The surface this nanobody covers on its target, a TusA-related sulfurtransferase, is built from two helical stretches and their neighbouring loops. It mixes exposed hydrophobic side chains with charged and polar ones.

Target sequence: MLPGAAAPPAVEFDPLSGVVSDASSRRSSSMQIQIHKEVDARGLMCPLPILRAKKALADMESGQILKVLATDPGSQRDFAAFAKQTGNEIVESSAHDKVFTFLLRRR

Starting nanobody, numbered sequentially rather than by an antibody scheme: QLQLVESGGGLVQAGGSMRLSCAASRNLEYFTVGWHRQAPGKQRELVAKIEGDETDYADSVKGRFTISRDNTKNTVYLQMNSLKVEDTAVYYCAADVEVIGLSYWGQGTQVTVSS

Modelled complex:
Amino acid sequence: MLPGAAAPPAVEFDPLSGVVSDASSRRSSSMQIQIHKEVDARGLMCPLPILRAKKALADMESGQILKVLATDPGSQRDFAAFAKQTGNEIVESSAHDKVFTFLLRRR
Amino acid sequence: QLQLVESGGGLVQAGGSMRLSCAASRNLEYFTVGWHRQAPGKQRELVAKIEGDETDYADSVKGRFTISRDNTKNTVYLQMNSLKVEDTAVYYCAADVEVIGLSYWGQGTQVTVSS
Repeated sequence: MLPGAAAPPAVEFDPLSGVVSDASSRRSSSMQIQIHKEVDARGLMCPLPILRAKKALADMESGQILKVLATDPGSQRDFAAFAKQTGNEIVESSAHDKVFTFLLRRR
Repeated sequence: QLQLVESGGGLVQAGGSMRLSCAASRNLEYFTVGWHRQAPGKQRELVAKIEGDETDYADSVKGRFTISRDNTKNTVYLQMNSLKVEDTAVYYCAADVEVIGLSYWGQGTQVTVSS
């Protein structure tokens, strides 16, 4: 995998759902990962980021990817426990500027 | 990040009543909140729980104990009526996030029922 240094093209936002649709999702910024849905849980405290993610995953098919944004300090522990308890897989986990990003694969 | 403080325990005669309070440092609405007890020499057991508007009770306390919640005070109560000597235990408040197997616990309050 090559480091993704290229400037991204324009990102489409769907204002009706509050979910960001990445119109450039076909570019090769990260191989084999396409985001089906995004949950923005920034500013929410435990347990709300987990509950929002659980609700979103329930509407998804096996193998689809949910992106979650969170700022609650316990999120890394909480999402690790969530994945273990439910069988959903964390395929990526990162932190930048106190914002955690999780990519969860629906079981 | 969630602190729970129990109060209201003490000594009471059999047949009496007592109300325990579990005060939380923030809103408990999205937690499953339970009262557990541990009698001397016994394992800790769930006594009552509340999740949303749904309540559930151990068979040994049904009809005598009532769990309730006041979200404006971040407090969960256990009303205990018709107390028996076998209700003697340390009572613990716990708030659970079941889907991740996490629990926050109070320090416990002693309830002693004398005959």

In the binder's CDR1, R26 lies against target M45 and hydrogen bonds to the backbone of C46, Y30 covers target P47, L48 and L51, and F31 rests on P47. In CDR3, V97 also meets target P47, V99 meets K54 and F82, and I100 sits among I50, D78, A81 and F82.

Nothing here is measured: structures are computed, and each outcome is a prediction model's judgment of the interface. Every mutation is in the binder, and each trial is compared with the current lead, initially the starting design.

## Trial 1: E51D and V99A

E51D shortens a CDR2 residue with no steady target contact, and V99A trims the valine lying on target K54 and F82. The pair is predicted to impair binding. The model cannot place the variant confidently. Lost packing at 99 is a plausible cause, though the two mutations are not separated.

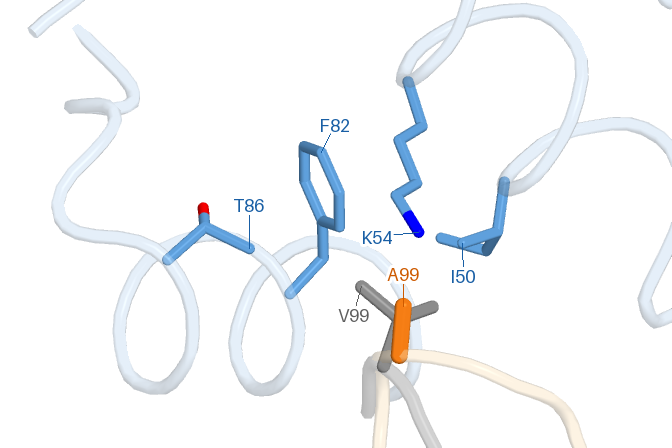
V99A laid onto the lead's pose, with the old side chain gray, the new one orange, and target I50, K54, F82 and T86 blue. The close-ups each come from a single predicted structure, whose polar contacts are dashed; the text goes by what most predictions agree on, which may be fewer bonds.

## Trial 2: R26W, Y30F and I100F

R26W replaces the arginine at target M45 and C46, Y30F removes the hydroxyl from the ring over P47, L48 and L51, and I100F enlarges the residue between I50 and F82. Predicted binding is severely impaired. No reliable pose emerges, so a lost hydrogen bond at 26 and crowding at 100 are only candidate explanations.

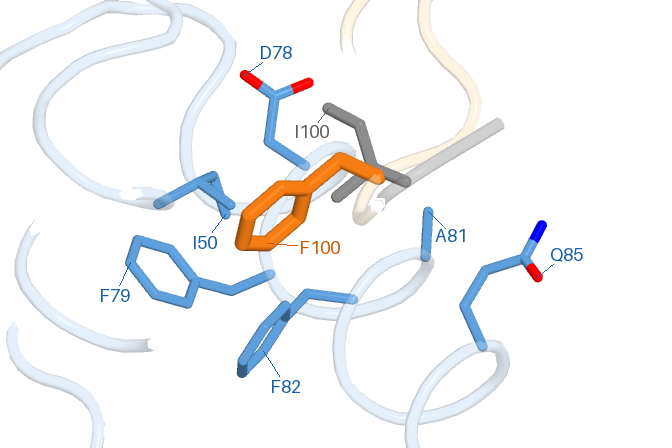
I100F laid onto the lead's pose, among target I50, D78, A81 and F82.

## Trial 3: E54R, V99L and I100V

E54R reverses a CDR2 charge that has no steady partner, while V99L lengthens and I100V shortens the two side chains on target F82. Together they are predicted to impair binding, and the pose becomes uncertain. Moving a carbon from one neighbour to the other preserves total volume, but perhaps not fit.

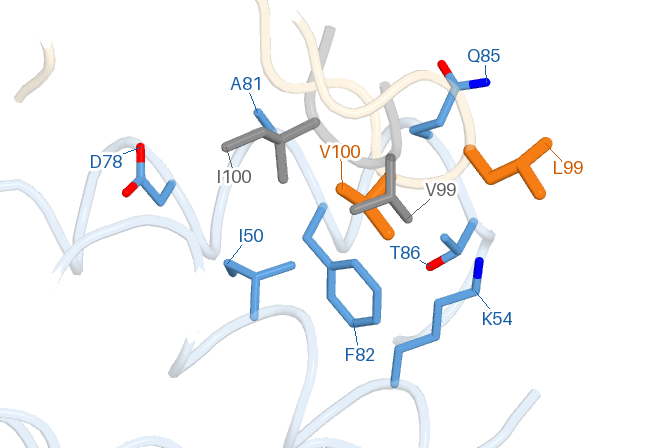
I100V and V99L near target I50, K54, D78 and F82.

## Trial 4: I100W

Tryptophan replaces the isoleucine nestled among target I50, D78, A81 and F82. This single mutation is predicted to impair binding greatly. There is no dependable structure to inspect, but a rigid double ring is probably too large for the space between the helices.

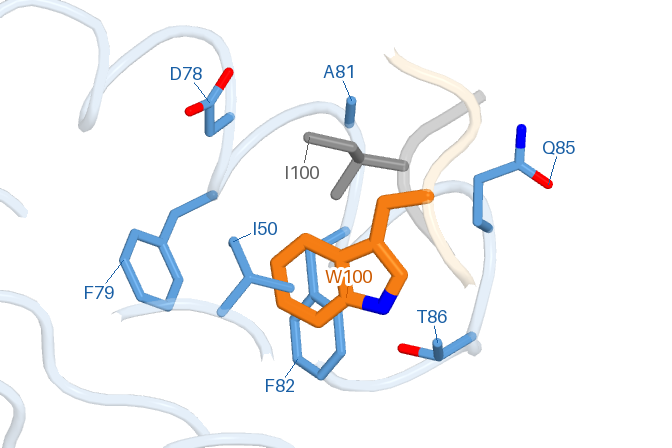
I100W overlaid on the lead's pose, with target I50, D78, A81 and F82.

## Trial 5: V99L, I100F and L102V

V99L and I100F enlarge both residues on target F82, and L102V shortens one that grazes R77 and D78. The model predicts a large impairment of binding and settles on no clear pose. Excess bulk at 100 would agree with the tryptophan result, although the other mutations may contribute.

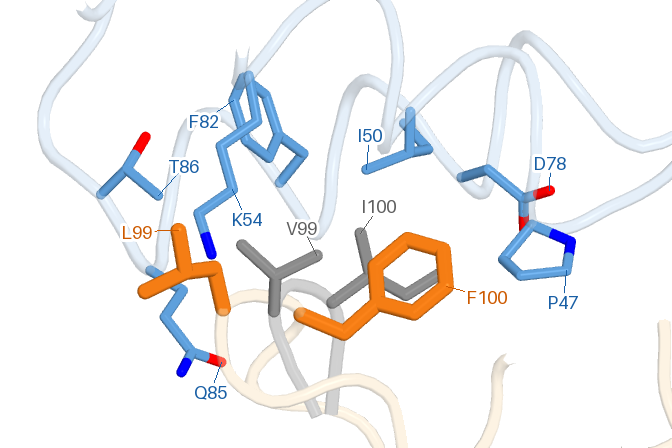
I100F and V99L beside target I50, K54, D78 and F82.

## Trial 6: V99F

The valine against target K54 and F82 becomes phenylalanine. Binding is predicted to be impaired, with the binder's placement left in doubt. A nearby target ring does not guarantee good aromatic stacking, and this loop may lack the room or angle for it.

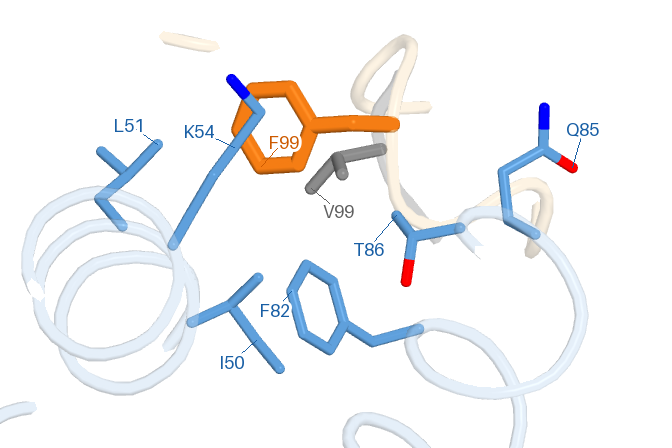
V99F with target I50, L51, K54 and F82.

## Trial 7: V97I and I100F

V97I adds a carbon to the residue on target P47, and I100F puts a ring where isoleucine meets I50, D78, A81 and F82. The combination is predicted to impair binding sharply, and yields no trustworthy pose. Suspicion falls on I100F, shared by several large losses, though it is not tested alone.

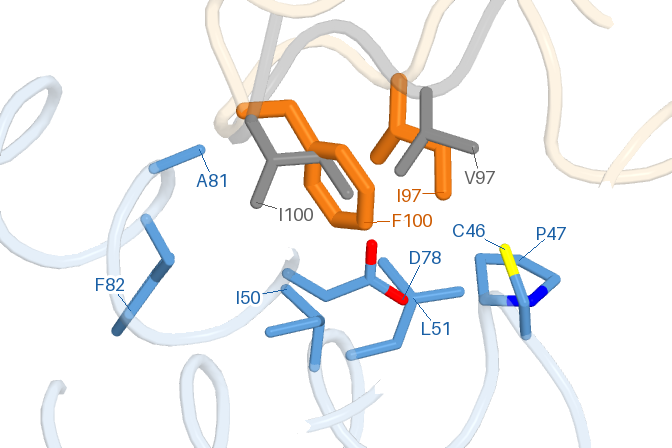
I100F and V97I near target P47, I50, D78 and F82.

## Trial 8: E54R and V99A

The charge reversal at binder position 54, which lacks a steady contact, now accompanies trimming of the valine on target K54 and F82. This is predicted to impair binding. The new contacts are unresolved, but a similar loss in trial 1 points toward the shared V99A.

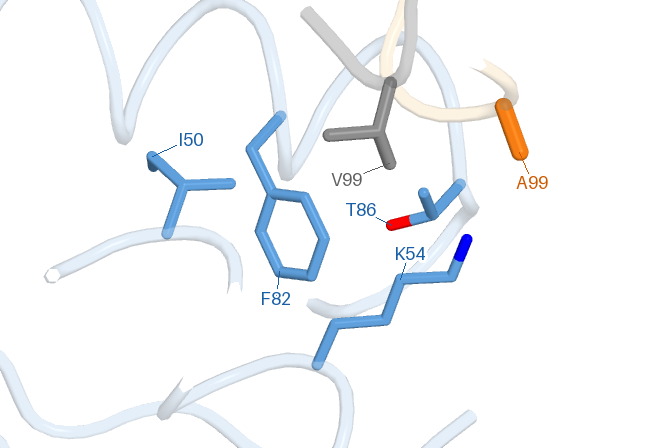
V99A facing target I50, K54, F82 and T86.

## Trial 9: D96A and S103I

Two polar CDR3 residues, neither in steady contact with the target, become hydrophobic. The pair is predicted to improve binding, and both mutations join the current lead. Neither new residue makes a steady contact either, so contacts do not explain the gain. One or both may favor a useful loop shape.

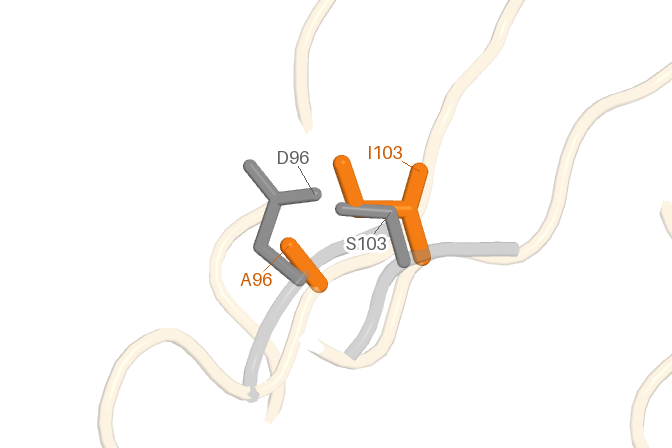
D96A and S103I, with no target residue close enough to be drawn.

## Trial 10: I100L

The isoleucine among target I50, D78, A81 and F82 is exchanged for its isomer. Even this conservative mutation is predicted to impair binding. Leucine touches the same residues, which suggests that shape matters: isoleucine branches next to the backbone, leucine one carbon farther out.

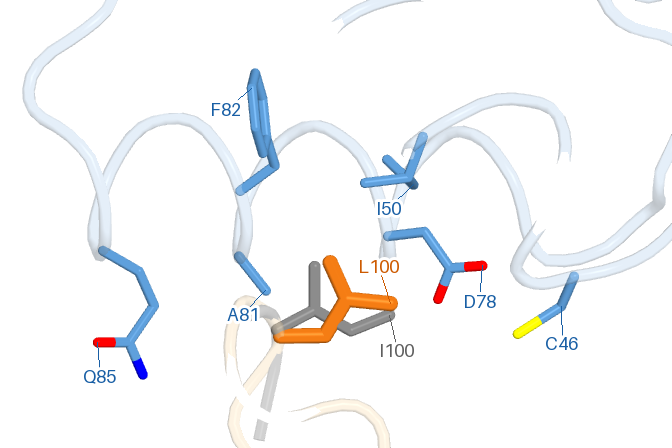
I100L among target I50, D78, A81 and F82.

## Trial 11: I100V

I100V keeps the branch point but removes a carbon from the side chain contacting target I50, D78, A81 and F82. A large impairment of binding is predicted, and the pose is no longer well defined. With its present neighbours, valine probably cannot fill the space that isoleucine occupies.

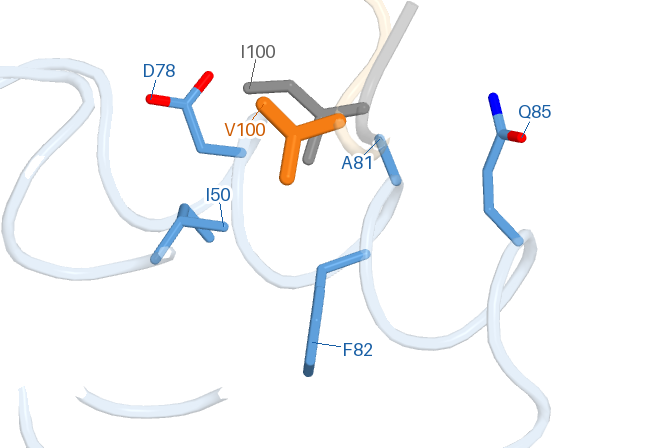
I100V laid onto the lead's pose, beside target I50, D78, A81 and F82.

## Trial 12: I100D

Aspartate takes the place of the same isoleucine, next to target I50, D78 and F82. It is predicted to impair binding severely. No confident placement results, but the likely costs are burying a charge against hydrophobic groups and bringing it close to the negative D78.

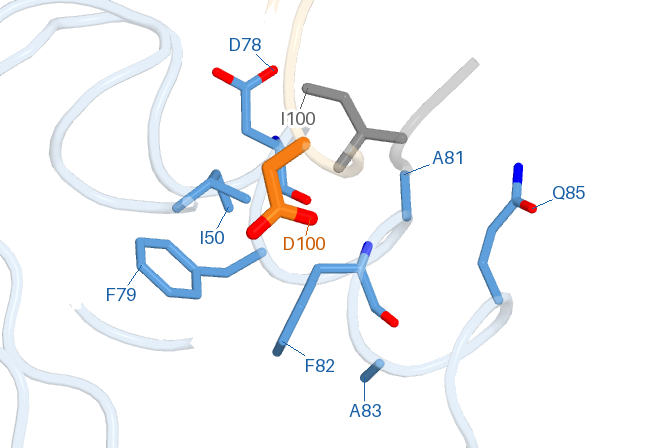
I100D overlaid on the lead's pose, near target I50, D78, A81 and F82.

## Trial 13: F31N and I100W

F31N swaps the ring on target P47 for a small amide, while I100W enlarges the residue between I50 and F82. Predicted binding is heavily impaired, with no reliable pose. Since I100W alone causes a large loss in trial 4, little can be learned here about F31N.

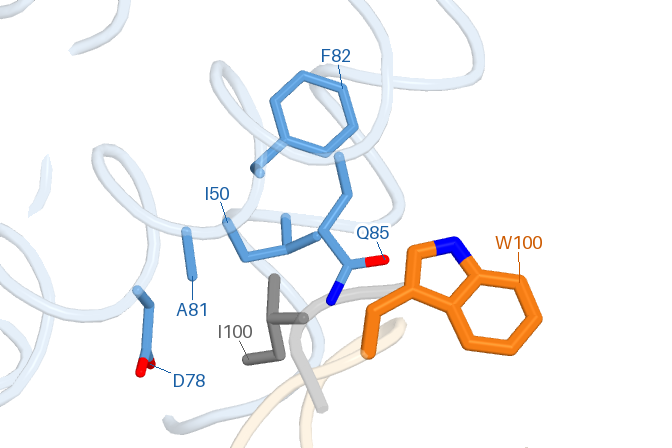
I100W set onto the lead's pose, with target I50, D78, F82 and Q85.

## Trial 14: V99I, I100F and G101N

V99I and I100F enlarge the residues on target F82, which is now the only steady partner of V99. G101N adds a side chain where glycine brushes target Q85. The trio is predicted to impair binding greatly and leaves the pose undetermined. Crowding at 100 is again plausible, and could mask whatever the other two do.

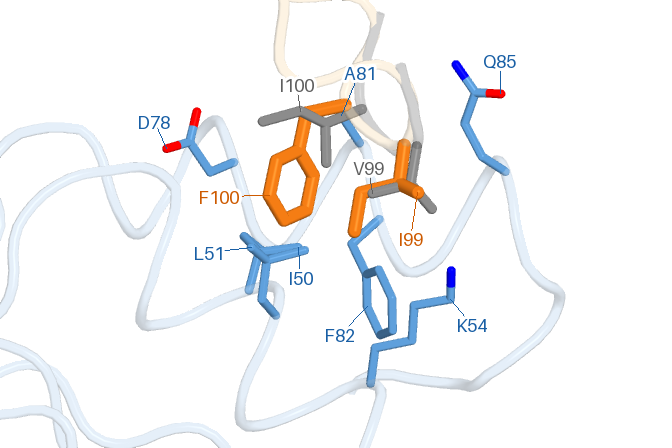
I100F and V99I laid onto the lead's pose, near target I50, K54, D78 and F82.

## Trial 15: V99A

The valine on target F82 is cut back to alanine, this time alone. The mutation is predicted to impair binding strongly. Although the variant cannot be placed with confidence, alanine is probably too short to reach the target, which supports the reading of trials 1 and 8.

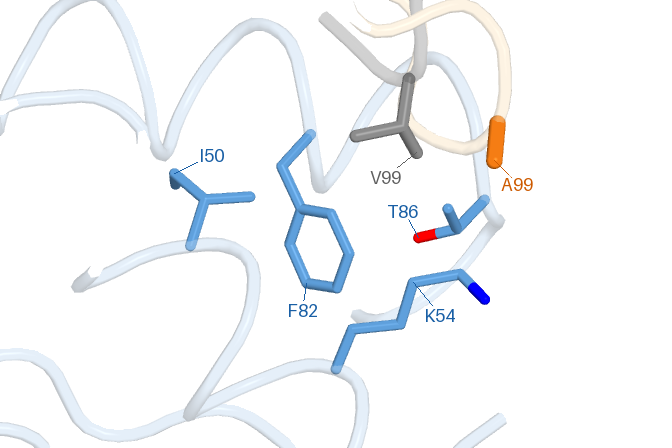
V99A beside target I50, K54, F82 and T86.

## Trial 16: R26K, F31K and G101R

Lysines replace the arginine at target M45 and C46 and the ring on P47, and arginine replaces the glycine near Q85. The prediction is a severe impairment of binding, without a clear pose. A charged chain may cover proline poorly, and lysine may not reproduce arginine's hydrogen bonding, but the effects cannot be separated.

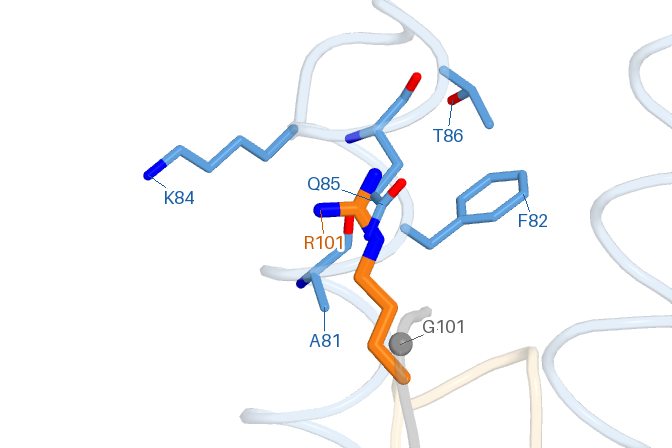
G101R overlaid on the lead's pose, near target A81, K84 and Q85.

## Trial 17: G101N

Only the glycine that skims target Q85 changes, becoming asparagine. This is predicted to improve binding, and the variant becomes the current lead. N101 lies against Q85 and hydrogen bonds to it, a likely source of the gain, since amides can both donate and accept such bonds. The same mutation appears in trial 14, so a losing combination can hide a useful change.

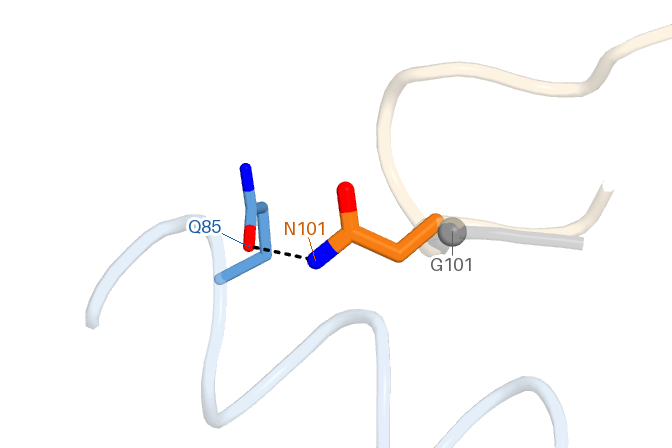
G101N next to target Q85.

## Trial 18: V99E, I100V and N101G

V99E makes the residue on target F82 acidic, I100V shortens the one among I50, D78, A81 and F82, and N101G removes the amide bonded to Q85. The combination is predicted to improve binding, and all three mutations are carried forward.

The pose shifts. E99 lies along target K54, V100 meets I50, K54 and F82, and G101 only grazes A81 and Q85. Binder R26 trades its hydrogen bond to the C46 backbone for a salt bridge with target D72. The backbone of binder Q1 also hydrogen bonds to D72, and binder L102 settles onto target P47.

This sequence differs from the trial 11 variant only by V99E, so glutamate makes the difference when valine occupies 100. Attraction to the positive K54 may encourage a pose that suits the shorter side chain, although no salt bridge is seen between them.

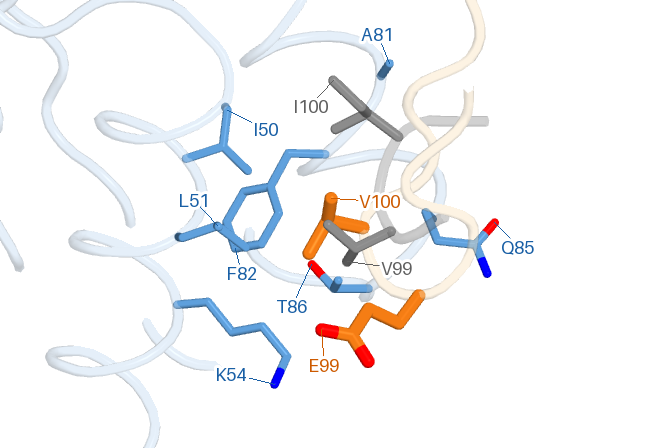
I100V and V99E with target I50, K54, A81 and F82.

## Trial 19: F31A

F31A removes the ring that now covers target C46 and P47. It is predicted to impair binding greatly, and the current lead stands. The model finds no convincing pose, suggesting that the ring helps hold CDR1 against this target loop.

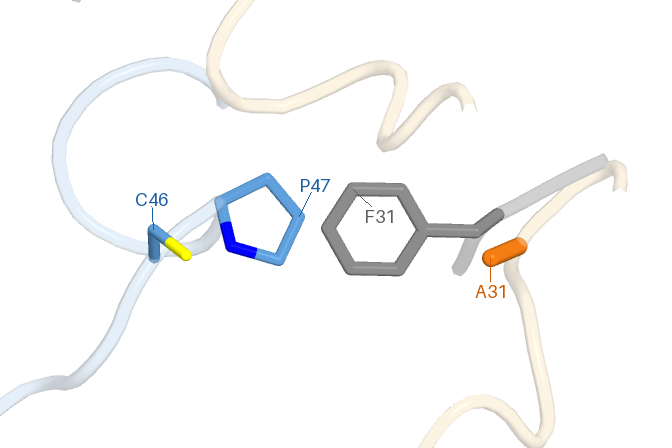
F31A laid onto the lead's pose, beside target C46 and P47.

## What this target wants

The best design comes from trial 18 and differs from the start by D96A, V99E, I100V and S103I. Its predicted binding is far better than the starting nanobody's, with moderate confidence in the modelled interface.

Final sequence: QLQLVESGGGLVQAGGSMRLSCAASRNLEYFTVGWHRQAPGKQRELVAKIEGDETDYADSVKGRFTISRDNTKNTVYLQMNSLKVEDTAVYYCAAAVEEVGLIYWGQGTQVTVSS

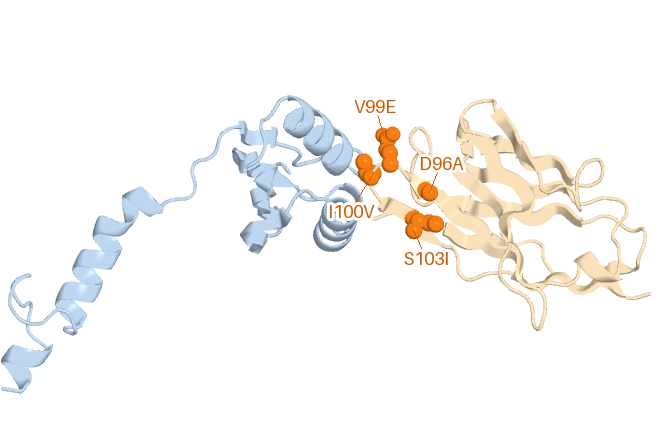
The final complex, with the target pale blue, the binder pale orange, and side chains that differ from the start as orange spheres.

The predictions favor hydrophobic cover around target P47, supplied by binder Y30, F31, V97 and L102, with the most direct evidence for the ring at 31. Polar contacts border this patch: binder R26 and the Q1 backbone engage target D72, the I103 backbone bonds to target R77, and Y104 lies on R77 while bonding to target D78. Their individual contributions are untested. Alanine at 96 and isoleucine at 103 are favored as a pair, possibly through loop shape.

Facing target I50, K54 and F82, binder positions 99 and 100 are best chosen together. The predictions favor a compact hydrophobic residue at 100, branched next to the backbone: isoleucine beside V99 or, better, valine beside E99. Asparagine at 101 helps the first pairing by reaching target Q85, and is untested with the second. The predictions disfavor aromatic rings, leucine or aspartate at 100, alanine or phenylalanine at 99, and loss of the ring at 31.